# Swapping side chains on a minibinder for a halobacterial activator protein

Our target was the bacterio-opsin activator HTH domain protein from Halobacteria.

Target sequence: MGLIAEFRMTSEQLPLVDVAEGVPEATVEFESVQGHPSGAPTFIVRVAGADADAIKAAFADADSVTDHSLVVADGATRRYRCRPTGNPPTDLELLADNGSIPDRVLATPSGWEERRWFADREEFDQFRTFCRANDYELQLDRLVEADEGPDGRVTSPFGTGDRSRPREMTEAQQEALVTAHKMGYFDTPRTATMADVADELGVASASLSERLRRAQNHLIAEFRRSSSIKPRIN

Starting minibinder: SDDDEYFKLLFGVILSTIGPGKLDDKIRFEPEAEEDYYVLKRKNIEDESDEDYKEIRFPKKNISKLFDAIKELLR

Computed backbone of the complex, before any changes:
């Protein structure tokens, strides 16, 4: 039986809390987190409820993030790209799907507010232990049981508004992942670049970057959710 | 085998996600599959000293330990 946890997280190390302090009337929501082999992760954050000058000032004054840039402005909502200052290895596990499925992650002046699905109590307890070990204080607001899919698939109850987000990878995501792997993109050191893989697939680099990000998140989530299941690689 | 390629893919993806942001070009990380074991190696390709070599071996049935094994490899 799965669990839905709603909790607040506090730490001096949490990125974007200082941005939220600069625009306390705004909603600052993590939309995606992308890992990068050469550096700290890249955040895509959605900001609504403050004007562009106030948001720009809040990012400029913030110490927790750098390299901010506006990606898209769509009505009252603006998407920004930024990176955490420094390179703590724990940021990706807090934001990425690491055996749990985040539904909503908000940066607020008082810390992060999250809603996240866990496969069972053991995975939730492991997440709490991880937070404690890394000096992230977790304050649980609500913990409830969640339904599971009839075929052993886990259905997210959080409804992110994206009905095209199944547990399984899309064919395009799988193709990108397998091609990148075979070309040596994931080797250390790398033997193929993002551009090399994009050229092989005949797609733009930006399109490939998004596909790989989603594919990597799916792969890690599947691995953490079921250590005994081994998806086929075409 | 397909299982071995899945292991190598997982290794590469996880390492790229939690590995150090700046890597020395001389340090290679290599996943290997033996008959009953997976092996994770870290080695310096320009310095054949044993001091830079590290190896973590675990049974294939313990694939669920891969994340912890990679963390140990990175220490």

Every structure and binding effect here was computed, not measured.

## L10M and R28T

We begin with the starting binder as the template, our name for the best design so far. Its L10, in the first helix, rested against target L219 and F223, and its strand residue R28 against target P189.

The L10M/R28T variant, set against the template, was a far weaker predicted binder. It had no reliable placement, so we couldn't tell which swap mattered.

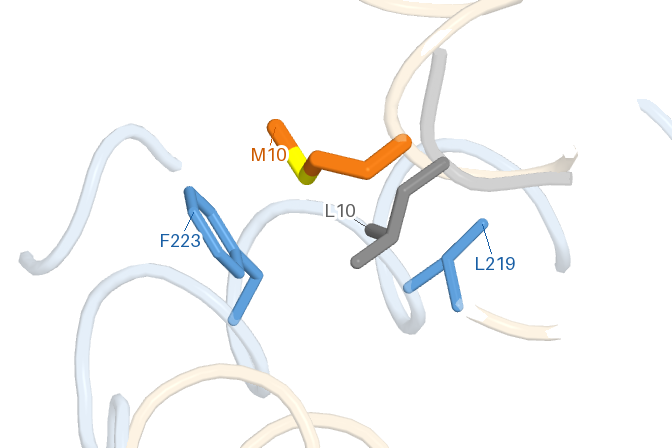
L10M overlaid on the earlier pose near target L219 and F223, with the old side chain gray, the new one orange and target residues blue. Only one of the repeated predictions is pictured each time, with dashes for its possible hydrogen bonds; some don't hold up in repeat predictions, and the text doesn't count them.

## L10M and I27V

Next, L10M came with a swap at strand residue I27, which grazed target T188 and P189.

This form was predicted to grip about as tightly, and the template stayed. Methionine kept leucine's partners and added target I220, but the pose shifted and binder I14 and L15 lost contacts. A flexible, oily chain seemed acceptable here, casting suspicion back on R28T.

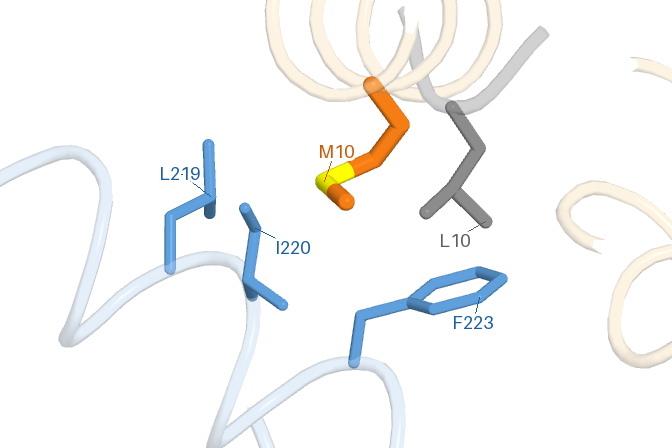
L10M with target L219, I220 and F223.

## S16D and T17Q

Further along that helix, S16 brushed target F186 and Q216, while T17 leaned on target I220.

S16D with T17Q on the target: a probable wash, and we kept the template. Aspartate formed a salt bridge with target R190. Glutamine only skimmed target I220, which binder I14 now contacted. Gains and losses may have cancelled.

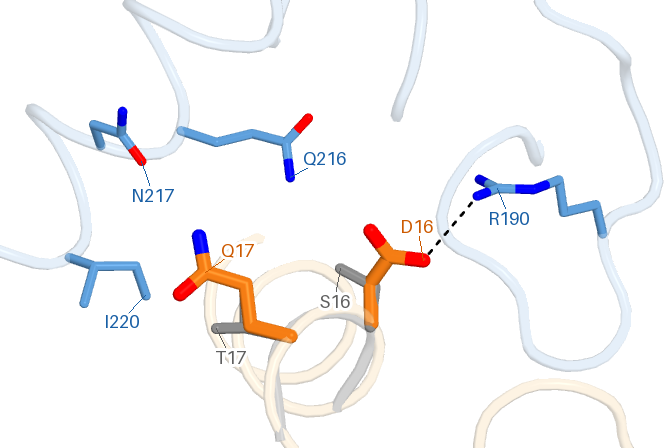
S16D and T17Q near target R190, Q216 and I220, with the old binder overlaid on the new pose.

## E5D and Y6E

Near the helix's start, E5 hydrogen-bonded to target H181, and Y6 lay against target L219, K230, P231 and I233.

This variant came out a much weaker predicted binder, with no dependable pose. Aspartate may have been too short for the hydrogen bond, and glutamate offered a charge where a ring had covered greasy surface.

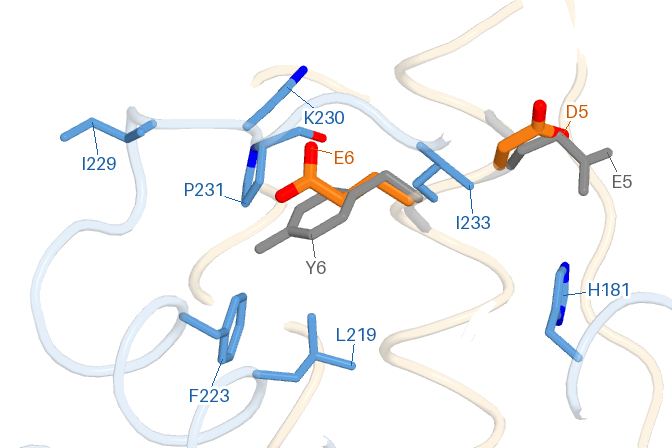
E5D and Y6E overlaid on the earlier pose near target H181, L219 and K230.

## E5Q and S64K

Here E5, the partner of target H181, changed along with loop residue S64, which sat against target S227.

This form was expected to grip far less tightly and couldn't be placed with confidence. Perhaps position 5 needed its negative charge, or lysine crowded the loop.

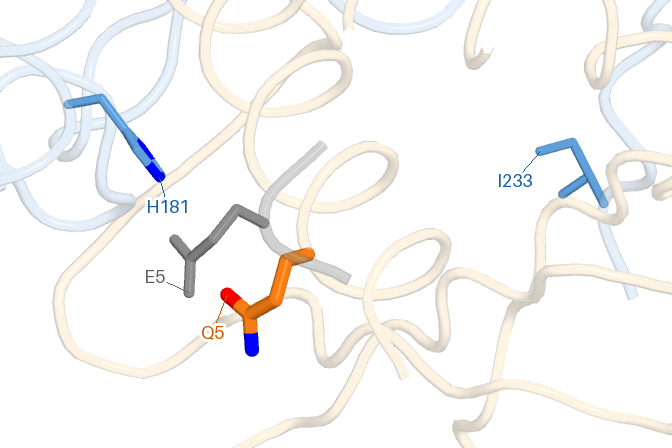
E5Q with target H181 and I233.

## Y6F and I63L

Now consider two conservative swaps: at Y6, against target L219 and the K230 stretch, and at loop residue I63, which grazed target F223 and S227.

The pair on the target: a probable severe impairment, leaving the pose uncertain. Only a hydroxyl was lost and a branch moved, so the contacts offered little explanation.

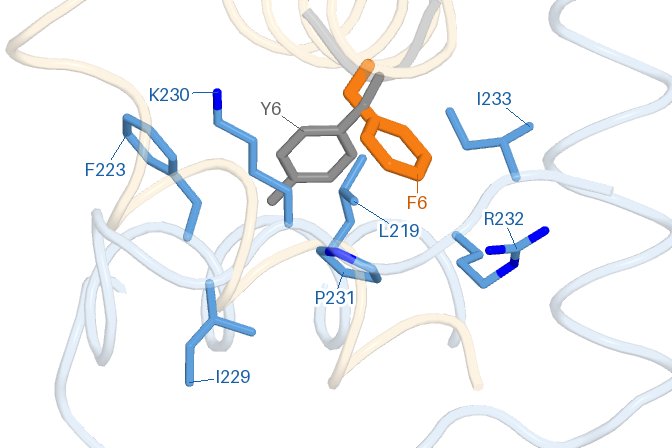
Y6F overlaid on the earlier pose near target L219, K230, P231 and I233.

## Y6Q and L10F

Y6 and L10 sat a helical turn apart, sharing target L219.

The variant was a far weaker predicted binder than the template, with no convincing pose. Glutamine removed an aromatic surface, while phenylalanine may have been too rigid and bulky where methionine had fitted.

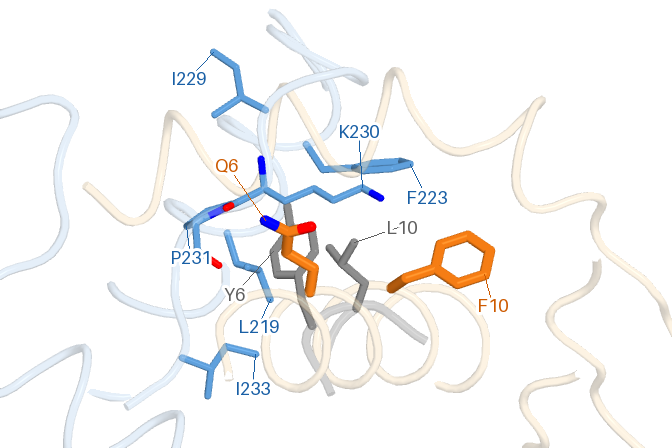
Y6Q and L10F overlaid on the earlier pose near target L219 and F223.

## T17V and R28W

These swaps fell at T17, against target I220, and R28, against target P189.

The modelled grip was much looser, and the binder's position was unresolved. Valine nearly matches threonine in shape, and both designs lacking R28 had fared badly, so I would suspect R28W, though it was never tested alone.

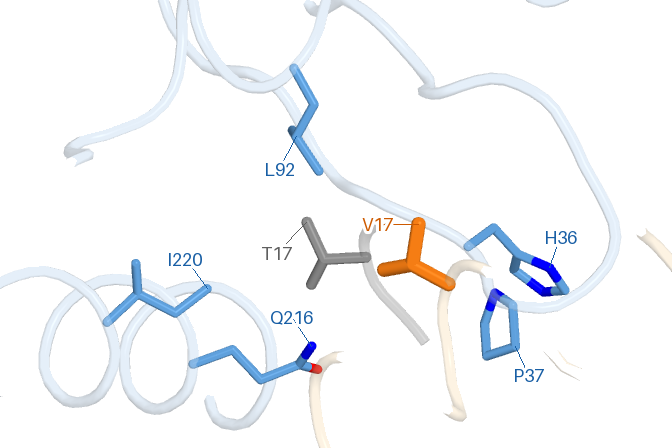
T17V overlaid on the earlier pose near target L92, Q216 and I220.

## D2A and S64T

D2, at the helix tip, had no lasting target contact, while S64 met target S227.

D2A with S64T: a probable major impairment, without a trustworthy pose. The loop might have needed a small, unbranched residue, or D2 might have steadied the helix's start.

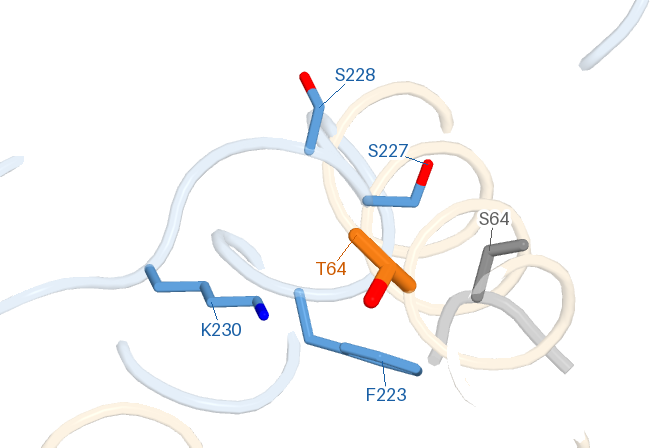
S64T overlaid on the earlier pose near target F223 and S227.

## Y6F and I14L

Y6F returned, again beside target L219, this time with a swap at I14, which touched target F223.

Set against the template, this was a much weaker predicted binder, with no settled placement. Both Y6F designs had now dropped sharply, hinting that the hydroxyl mattered, although no hydrogen bond from it had been identified.

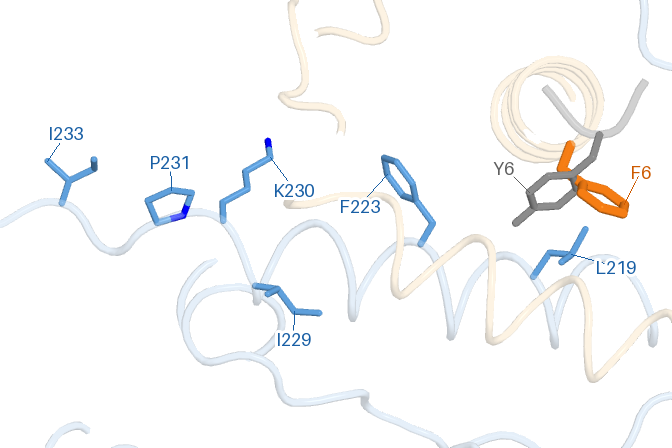
Y6F with target L219, K230, P231 and I233.

## L9K and L10K

L9 nestled among target L177, H181, F186, L219 and I233, and its neighbor L10 covered target L219 and F223.

The double-lysine form was predicted to grip far less tightly, and no credible pose emerged. Burying two charges in so hydrophobic a patch would probably cost too much lost hydration.

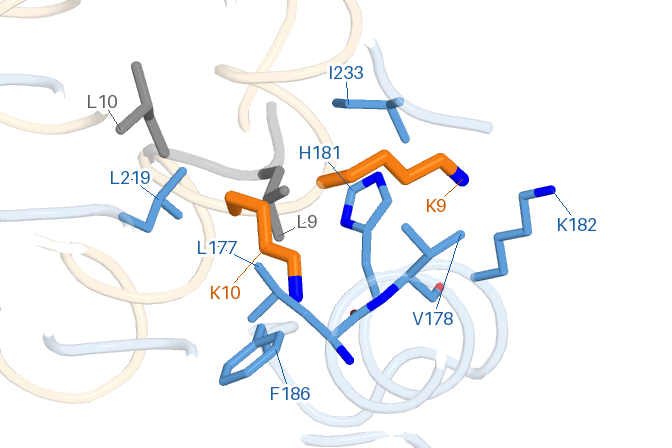
L9K and L10K overlaid on the earlier pose near target L177, F186 and L219.

## D2E and E5H

Again, D2 had no regular partner, and E5 held its hydrogen bond to target H181.

D2E with E5H: a probable large impairment. Neither new residue kept steady contact, the pose moved, and binder L9 lost target F186. Glutamate 5 may have helped anchor the helix, which would fit all three replacements there.

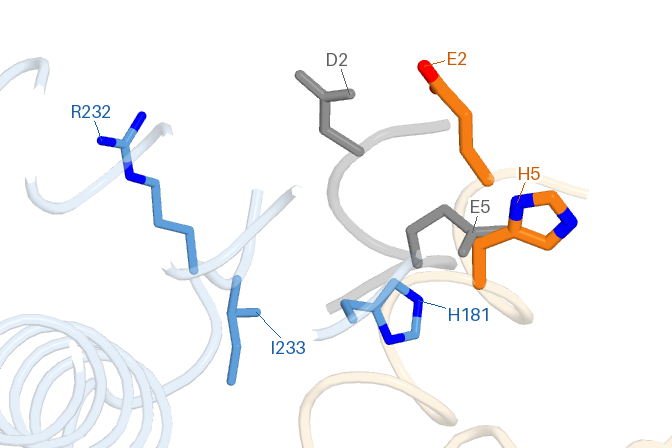
D2E and E5H with target H181, R232 and I233.

## V13Y and I63F

V13 sat among target F186, Q216, L219 and I220, whereas I63 just reached target F223 and S227.

This variant was a far weaker predicted binder and couldn't be reliably positioned. A hollow that suited valine probably had no room for tyrosine, though I63F may have contributed.

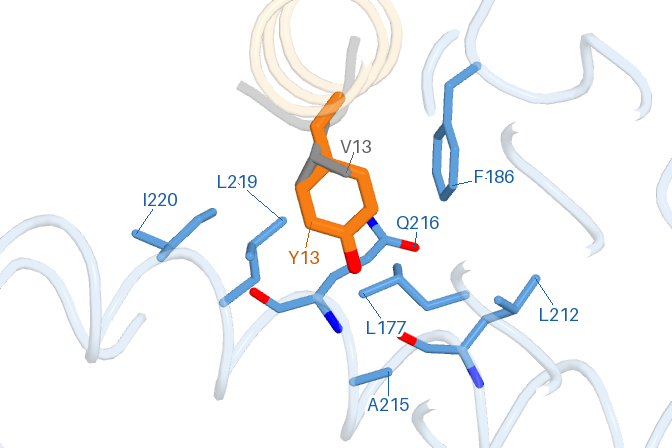
V13Y overlaid on the earlier pose near target F186, Q216, L219 and I220.

## S16H and K22Y

S16 only brushed target F186 and Q216, and loop residue K22 had no consistent contact.

This form was predicted to grip more tightly and became the template, carrying both swaps forward. In a shifted pose, histidine lay against target F186 and R190 and hydrogen-bonded to target T188 and the backbone of F186 and D187. Tyrosine found no steady partner. So histidine, offering both a ring and polar nitrogens, was the likelier contributor, though we couldn't separate the two.

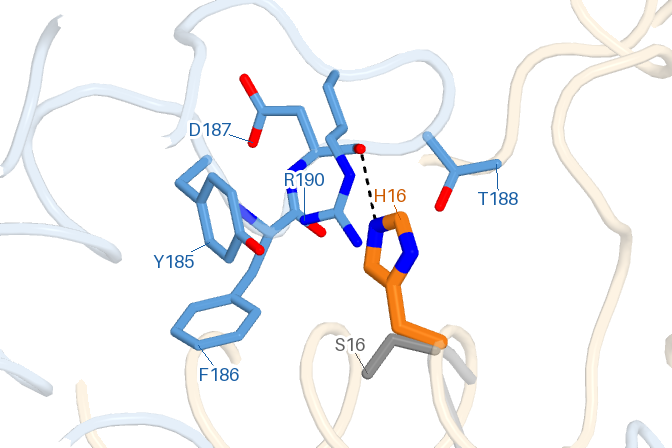
S16H near target F186, D187, T188 and R190, with the old binder overlaid on the new pose.

## G12D and L23R

In this template, helix residue G12 grazed target F186, and loop residue L23 grazed target R81.

G12D with L23R: a probable severe impairment, with no clear pose. Aspartate put bulk and charge beside an aromatic ring, and arginine may have been repelled by target R81.

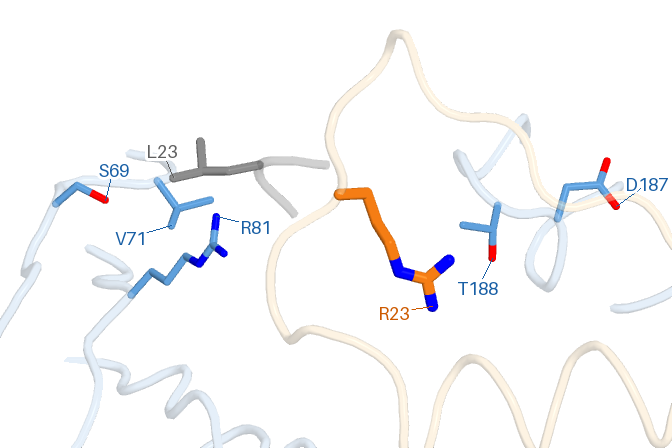
L23R overlaid on the earlier pose near target R81, D187 and T188.

## D24E and I63K

Both swaps were in loops, where D24 had no stable contact and I63 lightly touched target F223.

The variant, set against the template, was a weaker predicted binder. The pose shifted, but glutamate remained unpartnered and lysine still skimmed target F223. Those contacts didn't explain the decline.

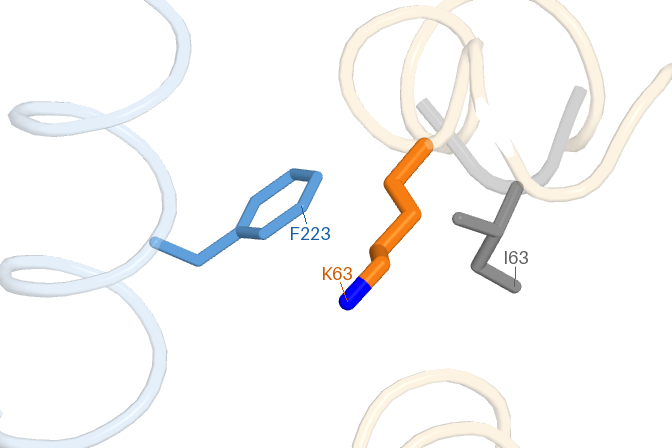
I63K with target F223.

## P20I and K71R

Loop residue P20 brushed target Q34 and T188, while K71, in the second helix, had no persistent contact.

This form was expected to grip more tightly, and with both swaps it became the template. Isoleucine grazed target V33 and T188, and arginine just reached target A96. The pose shifted, costing binder L15 its contact with target T188, and binder H16 its hydrogen bond to T188 and its packing against target R190. Such light new contacts hardly explained the gain; perhaps replacing proline let the loop settle differently.

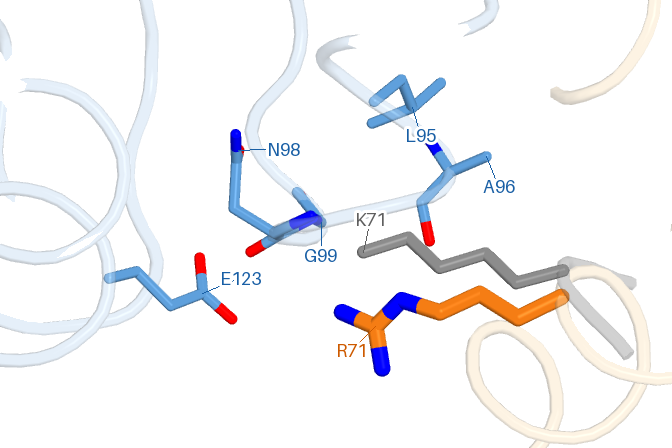
K71R near target L95 and A96, with the old binder overlaid on the new pose.

## D25V and S64E

Loop residue D25 grazed target P189, and S64 now only skimmed target F223 and S227.

D25V with S64E: a probable large impairment. The pose moved, valine kept a faint contact with target P189, and glutamate lost target S227. Every design replacing S64 had fared badly, suggesting a preference for serine, though a second swap was always present.

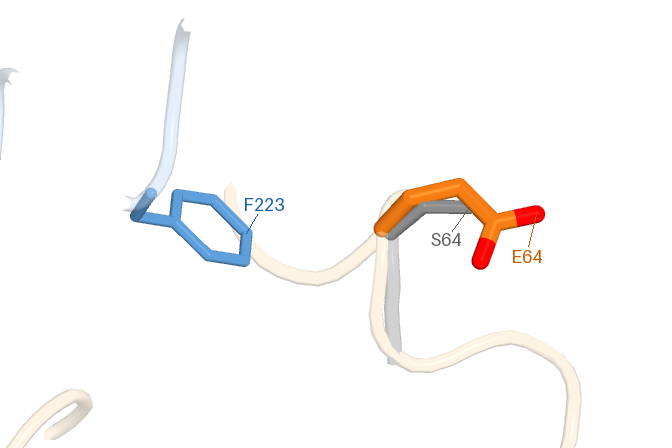
S64E near target F223, with the old binder overlaid on the new pose.

## What the predictions favor

The best design carried S16H, P20I, K22Y and K71R. It was predicted to bind far better than the start, with a confidently modelled interface.

Final minibinder: SDDDEYFKLLFGVILHTIGIGYLDDKIRFEPEAEEDYYVLKRKNIEDESDEDYKEIRFPKKNISKLFDAIRELLR

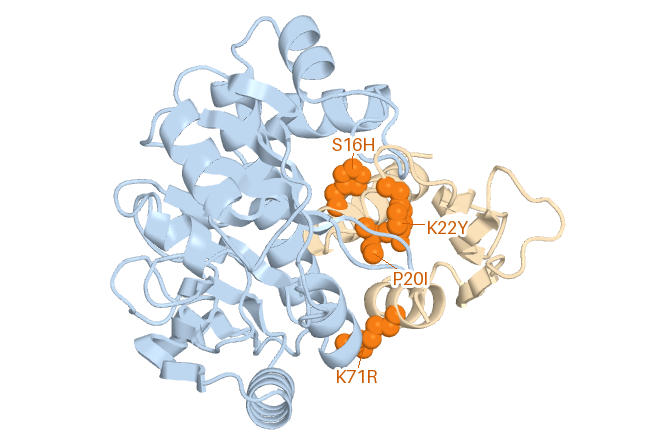
The whole final complex, with the target pale blue, the binder pale orange and side chains differing from the start as orange spheres.

So what did this target want? The predictions favored a hydrophobic helix face: binder Y6, L9, L10, V13 and I14 across target L177, F186, L219, I220 and F223, with binder I18 reaching target L92 and L95. Methionine was tolerated at 10, while 13 appeared to need something compact.

Around that core, they favored glutamate at 5, hydrogen-bonded to target H181, and histidine at 16, which ended up against target Y185 and F186 and hydrogen-bonded to target R190. Binder F29 made a backbone hydrogen bond with target T188, and binder R28 and I45 met target P189. Further hydrophobic support came from binder L23 on target Q34 and I44, and binder L66 and F67 on target F223 and R224.

The predictions argued against charges in the hydrophobic face, large rings at 10 or 13, and replacing binder E5, Y6, R28 or S64. Because swaps always came in pairs, each of those warnings remained an inference.